Shaping a Minibinder Against a Strand Surface of YaeQ

A tyrosine, with a broad ring for packing and a hydroxyl for hydrogen bonding, stood out among the strands of this site on the bacterial protein YaeQ. Its partner was a minibinder with two helices. All complexes were computer models, and all binding outcomes were predictions drawn from them, not measurements.

Target sequence: MALRATIHKADLHVADSDRHYYGSHSLTIAKHPSETEERMMVRIIAFALQAQEELAFTKGLSDTDEPDLWVKDLTDAIQLWIEIGQPDERRILKACGRSDQVIVYCYGGHTSKIWWDGIANKLTRARNLQVISIPAEQAKELNKLVERSMVLHVNIQDGEAYVSSDMGQVTITPEIWRNQQQ

Starting binder: NKEEEEIENKKKFLPLLIRTLGKMLIEINYYAEKGDEKEAKKVAEVFEAYAPYALKVIEWLKEKEQ

Co-folded model of the target and the binder:
């Protein structure tokens, strides 16, 4: 019998003072059998940090031709491609060629630093790429918030995300390793 | 030790929640004055989700003052 995705639900309330964005989202999140709870939570935090109309979770790990999150316009052109993890140079360049903007969120600490240092010089021509690191210790703290049905308050100000629920509070301090060049 | 960490986290988070609630009230007023009911309601829904949580944190911390 094939392994099936597990379903998590999140009522996500985003208050982003840095972007003047305020929105509530009722999310149904399919967690792939190979995906950790930590990675799932990083996907949710990336959603909160980039919250906007038409932002959607994709098939993710179930389809290698899709990101983790995207924004598409009415013509199916990809405006925003969001990748979670440590994709190789080829995948990043392909995403950058297909999309107006690409953001990669990594969360592996030292492992992510090795990954990035190994490919960063090969990506200098990718002007629409942003690479953001979530410190590994902070990403691990997100595990304490995991439930099958979550109510999450994400308060974004001064470049930090303060994530809270009845299960606890986690501070996320994203580090920008590469910005867009436009 | 876990309780001490929880007190510290809530003490850190509470002023941030209060500041954000205040900013949301300003945003609601801004959109209401412009006649943008859709956007004002969107911010108000988030405010309604945050305010009870902030009150819960306040009450929790008051009990620990003893």

That tyrosine, target Y162, lay against F13 and L16 of the binder's first helix, while Y50 and Y53 of the second helix met target H153. Each mutant was built from, and compared with, the best design so far, called the template.

The predicted effect of F13L/K23A/E27F/K56R was strongly affinity-reducing. Binder F13 had covered target Y162, S164, Q169 and V170, whereas the smaller leucine reached only Q169. The hydrogen bond from position 27 to target H20 and the salt bridge from 56 to target D166 also disappeared, so no single swap could be blamed.

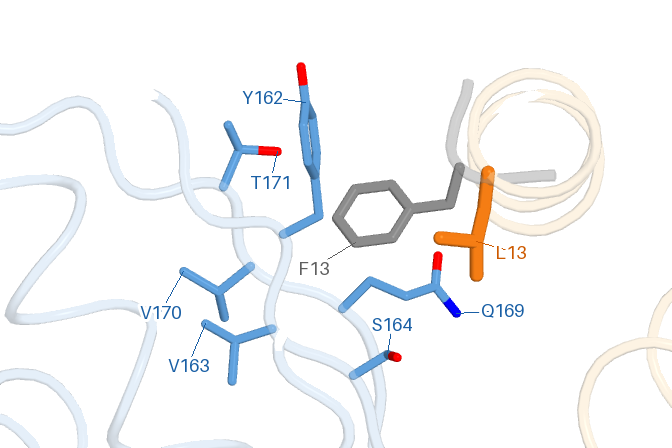
F13L near target Y162, Q169 and V170, with the old side chain gray, the new one orange and target residues blue. Only one of the repeated predictions is pictured each time, with dashes for its possible hydrogen bonds; the discussion ignores those that don't recur across predictions.

Modeling suggested that, upon N9S/F13S/M24F/A49R, the binder lost much of its affinity. No reliable bound arrangement emerged. Serine plausibly left the F13 patch uncovered, and arginine may have crowded target H13.

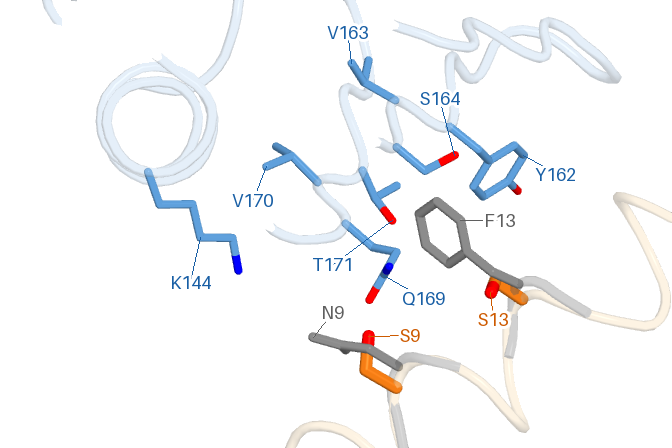
F13S and N9S, overlaid on the template's pose, near target K144, Y162 and Q169.

For L17F/V43T/Y53H/V57Q, predicted binding improved, and this mutant became the template. Binder L17 had only grazed target N155, but phenylalanine spread across H153, N155 and S164. Binder H53 kept the tyrosine's packing while hydrogen-bonding to target S164 instead of Q169. T43 still met target Y22, and Q57 brushed Q169. Fuller coverage of the strands was a likely, though not isolated, cause.

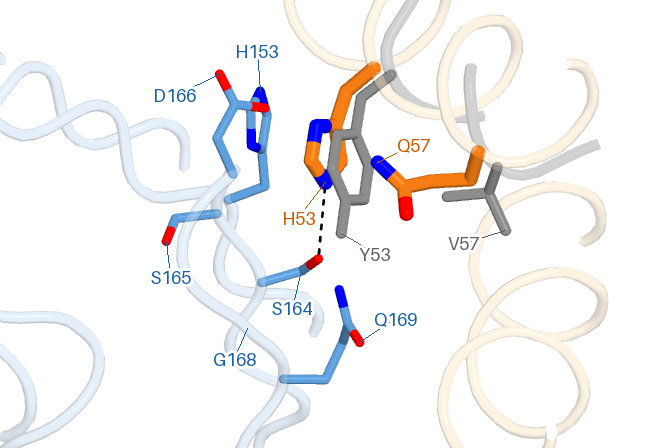
Y53H and V57Q beside target H153, S164 and Q169.

Put simply, K23Q/K38N was predicted to make the binder stick less tightly. Position 23 made little contact either way, but neutral N38 gave up the lysine's salt bridge to target E53. Binder F17 also slipped off target H153, and T20 lost its hydrogen bond to Q157.

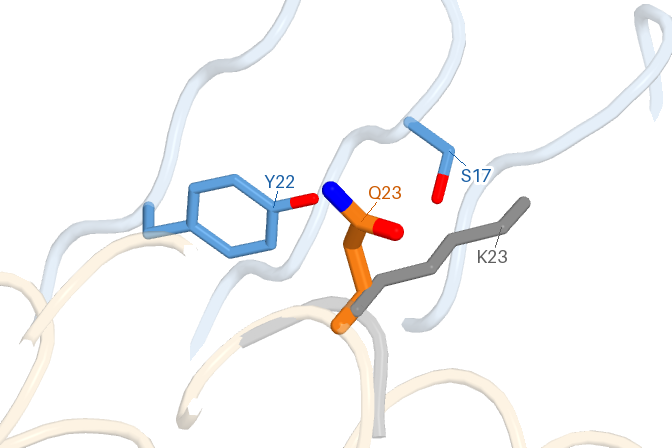
K23Q beside target S17 and Y22.

Against the template, A49M/Q57N was computed to bind more weakly. Like alanine, binder M49 touched target H13 and made a backbone hydrogen bond to H153, so its bulk added no partner. N57 merely skimmed target S164. Binder Y50 stopped packing on N155, but the contacts offered no clear explanation.

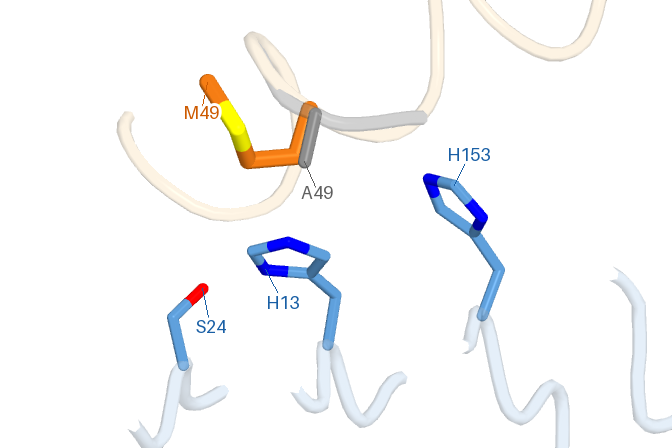
A49M among target H13, S24 and H153.

N9L/F13Y was predicted to be sharply affinity-reducing. Binder L9 packed against target Q169, and Y13 hydrogen-bonded to V170 and T171. However, Y13 lost the phenylalanine's packing on V163, S164 and V170, and binder K12 lost its bond to T171. Accommodating the hydroxyl may have displaced the ring.

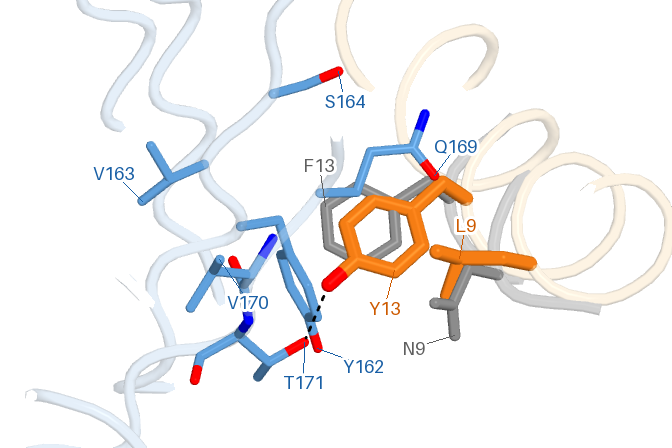
F13Y and N9L near target Y162, Q169, V170 and T171.

In the models, R19F/H53R cost the binder a great deal of affinity. Binder F19 packed on target Q157, and R53 reached D166 for a salt bridge while leaving S164. Meanwhile, binder L16 and T20 lost hydrogen bonds to target N155 and Q157, respectively, suggesting that the first helix had shifted.

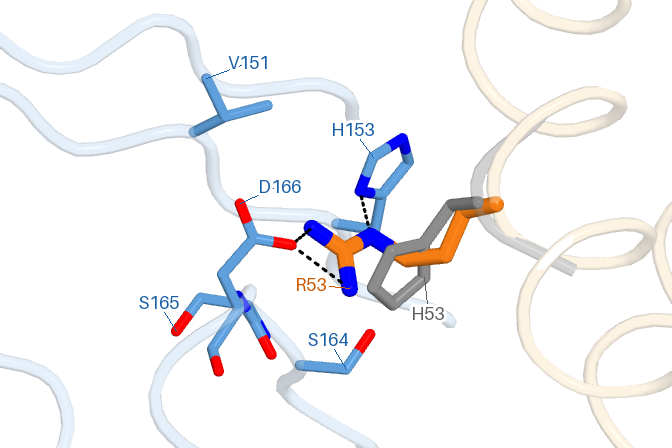
H53R near target H153, S164 and D166.

With K12R/L16M, predicted binding worsened. Binder M16 kept the leucine's contacts with target N155 and Y162, but R12 lost the lysine's hydrogen bond to T171, and T20 lost its bond to Q157. Preserving charge and hydrophobicity apparently did not preserve the fit.

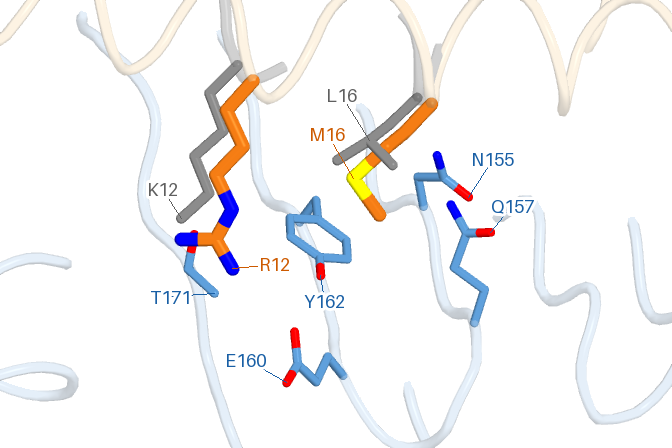
L16M and K12R near target N155, Y162 and T171.

K10I/L16K/K42A/E45S was expected to make the binder hold on far less tightly. Positions 10, 42 and 45 barely met the target before or after. Binder K16 added hydrogen bonds to target Q157 and Y162, but K12 let go of T171 and F13 of V163. A charge in leucine's place may have cost more in shed water than the new bonds repaid.

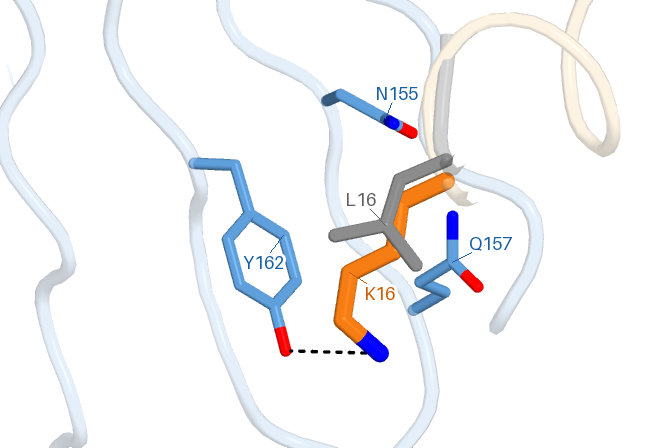
L16K beside target N155, Q157 and Y162.

F17Y/K38I came out weaker than the template in the prediction. Binder Y17 only grazed target S164, giving up the phenylalanine's packing on H153, N155 and S164, perhaps for lack of room for the hydroxyl. I38 also forfeited the salt bridge to target E53.

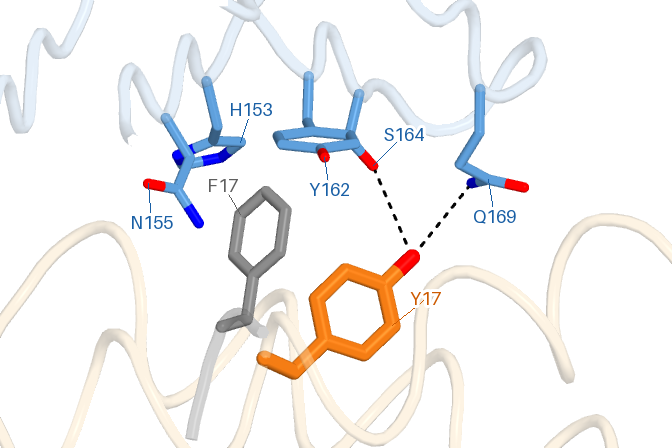
F17Y near target H153, N155 and S164.

The computed verdict on F13W/A49K was a large reduction in affinity. The mutant found no dependable placement on the target. Either swap could have overfilled a close fit, tryptophan beside target Y162 or lysine beside H13.

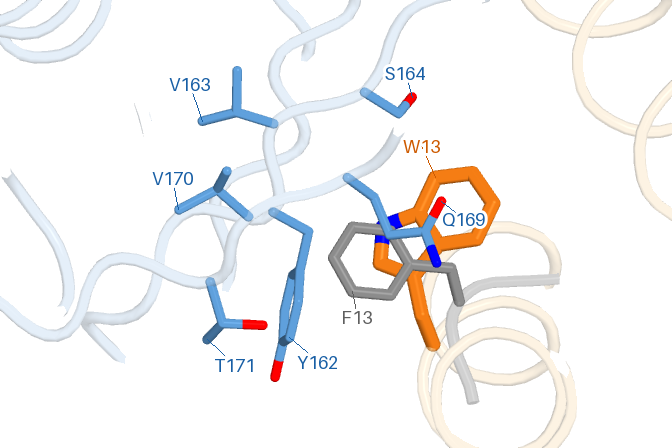
F13W near target Y162, S164 and V170.

Modeling indicated that K23I/A54S gained affinity, and both swaps were carried into a new template. Binder I23, like the lysine, only brushed target S17 and Y22, and position 54 had no lasting contact. Binder K10 gained a hydrogen bond to target Q169, but the swapped residues' own contacts did not explain the gain.

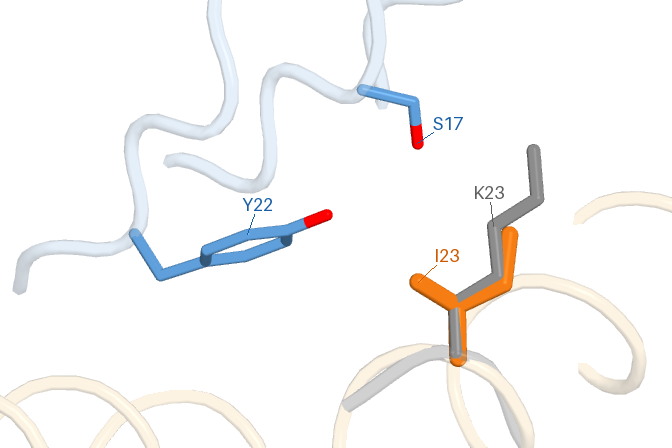
K23I beside target S17 and Y22.

For F13S/K42A/A49R/H53S, predicted binding fell steeply, and the model settled on no convincing complex. The serines removed rings that had covered target Y162 and H153. As in the earlier unplaced mutants, a swap at binder 13 came with a long, basic residue at 49, leaving their effects entangled.

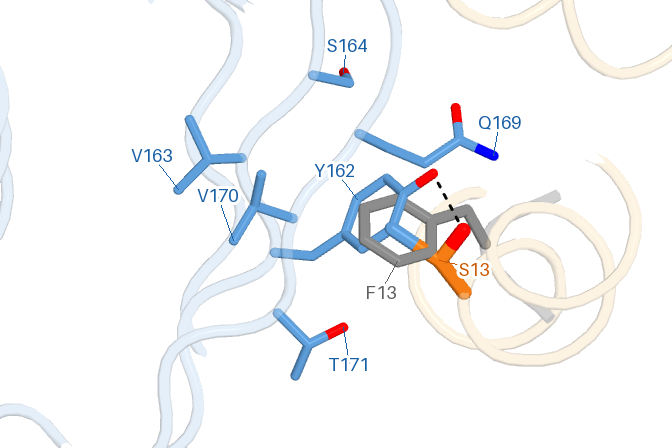
F13S near target Y162, Q169 and V170.

In short, K10Q/E27I/T43I/Y50H was predicted to stick about as before, and the template stayed. Binder Y50 had hydrogen-bonded to the backbone of target H13, A15, V154 and N155, whereas the shorter histidine bonded only to H13. Q10 packed on target Q169, and I27 and I43 on Y22. New packing by binder F17 on Y162 and M24 on A15 may have compensated, even with the K38 salt bridge gone.

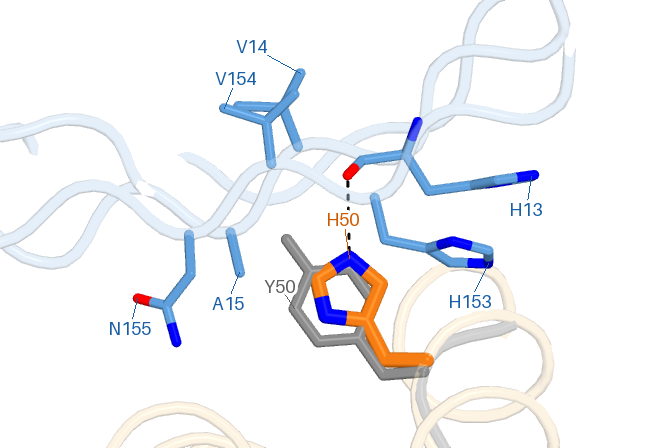
Y50H among target H13, A15, H153 and N155.

Compared with the template, L16I/R19Q/K42L/H53R was modeled as binding far more weakly. Binder R53 kept the S164 bond this time and again paired with target D166, while L42 barely met the target. However, I16 lost the backbone bond to target N155, and both Q19 and T20 lacked the earlier bonds to Q157. A new salt bridge again seemed unable to offset a loosened first helix.

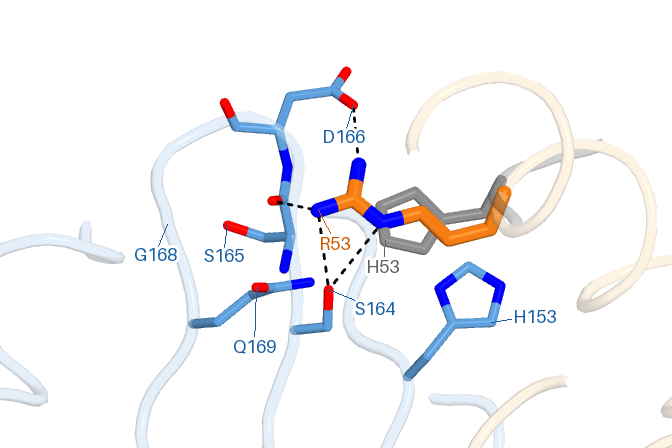
H53R beside target H153, S164 and D166.

E27D/Y50H was predicted to be roughly affinity-neutral and was not kept. Binder D27 hydrogen-bonded to target Y22 instead of H20. H50 retained packing on H153 and the bond to H13's backbone, and binder M24 again reached target A15.

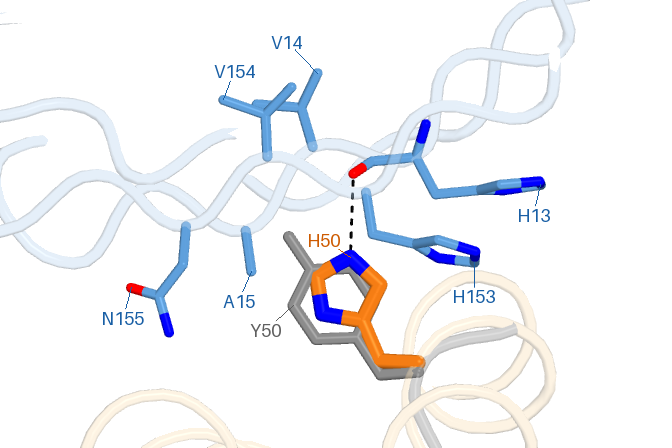
Y50H near target H13, V154 and N155.

Upon E48N/Y50H, the binder retained about the same modeled affinity, leaving the template unchanged. Position 48 had no stable contact, making this the cleanest view of Y50H. Binder M24 and V46 packed on target A15, and F17 on Y162, suggesting that neighbors made up for the smaller ring.

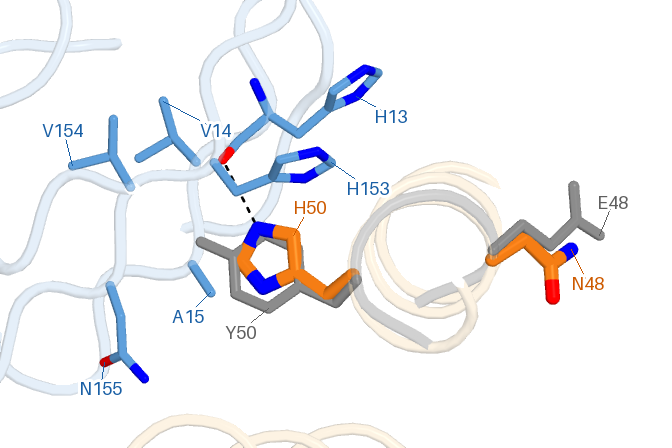
Y50H and E48N near target H13, A15 and H153.

With K10L/T20L, predicted binding worsened greatly. Binder L10 lost the hydrogen bond to target Q169, although the tolerated Q10 mutant had lacked it too. L20 packed on target A15 and N155 but could not replace threonine's bonds to N155 and Q157, and binder K12 lost T171. Leaving those target amides without the hydroxyl was the likelier cause.

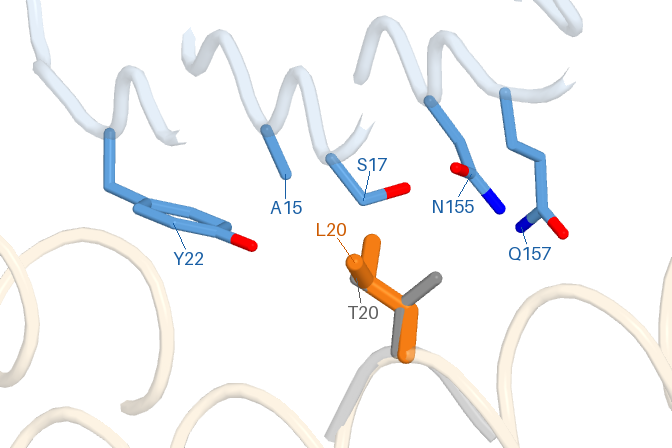
T20L among target A15, N155 and Q157.

The best design carried L17F/K23I/V43T/Y53H/A54S/V57Q. It had a confidently modeled interface and was predicted to bind far better than the start.

Final binder: NKEEEEIENKKKFLPLFIRTLGIMLIEINYYAEKGDEKEAKKTAEVFEAYAPHSLKQIEWLKEKEQ

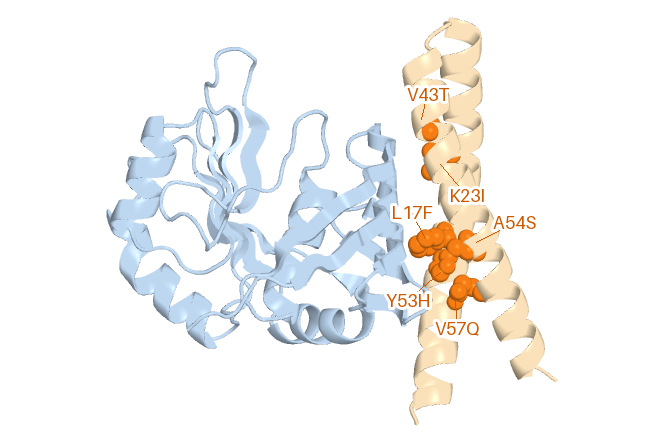
The final complex, with the target pale blue, the binder pale orange and side chains that differ from the start as orange spheres.

Overall, the predictions favored phenylalanines at binder positions 13 and 17, covering the target strands around Y162, V170 and H153. Beside them, they favored leucine at 16, a small hydrogen-bonding threonine at 20 for target N155 and Q157, and lysine at 12 for T171. On the second helix, they favored alanine at 49 against target H13 and histidine at 53 against S164. Position 50 accepted tyrosine or histidine, and positions 27 and 43, facing target Y22, accepted polar or aliphatic side chains.

Because swaps came in groups, the warnings remained inferences. The predictions disfavored resizing F13, adding a hydroxyl to either phenylalanine, lengthening positions 49 or 53, and putting a bulky hydrophobe at 20. Extra hydrogen bonds and salt bridges did not rescue mutants whose first helix had lost contacts with the strands.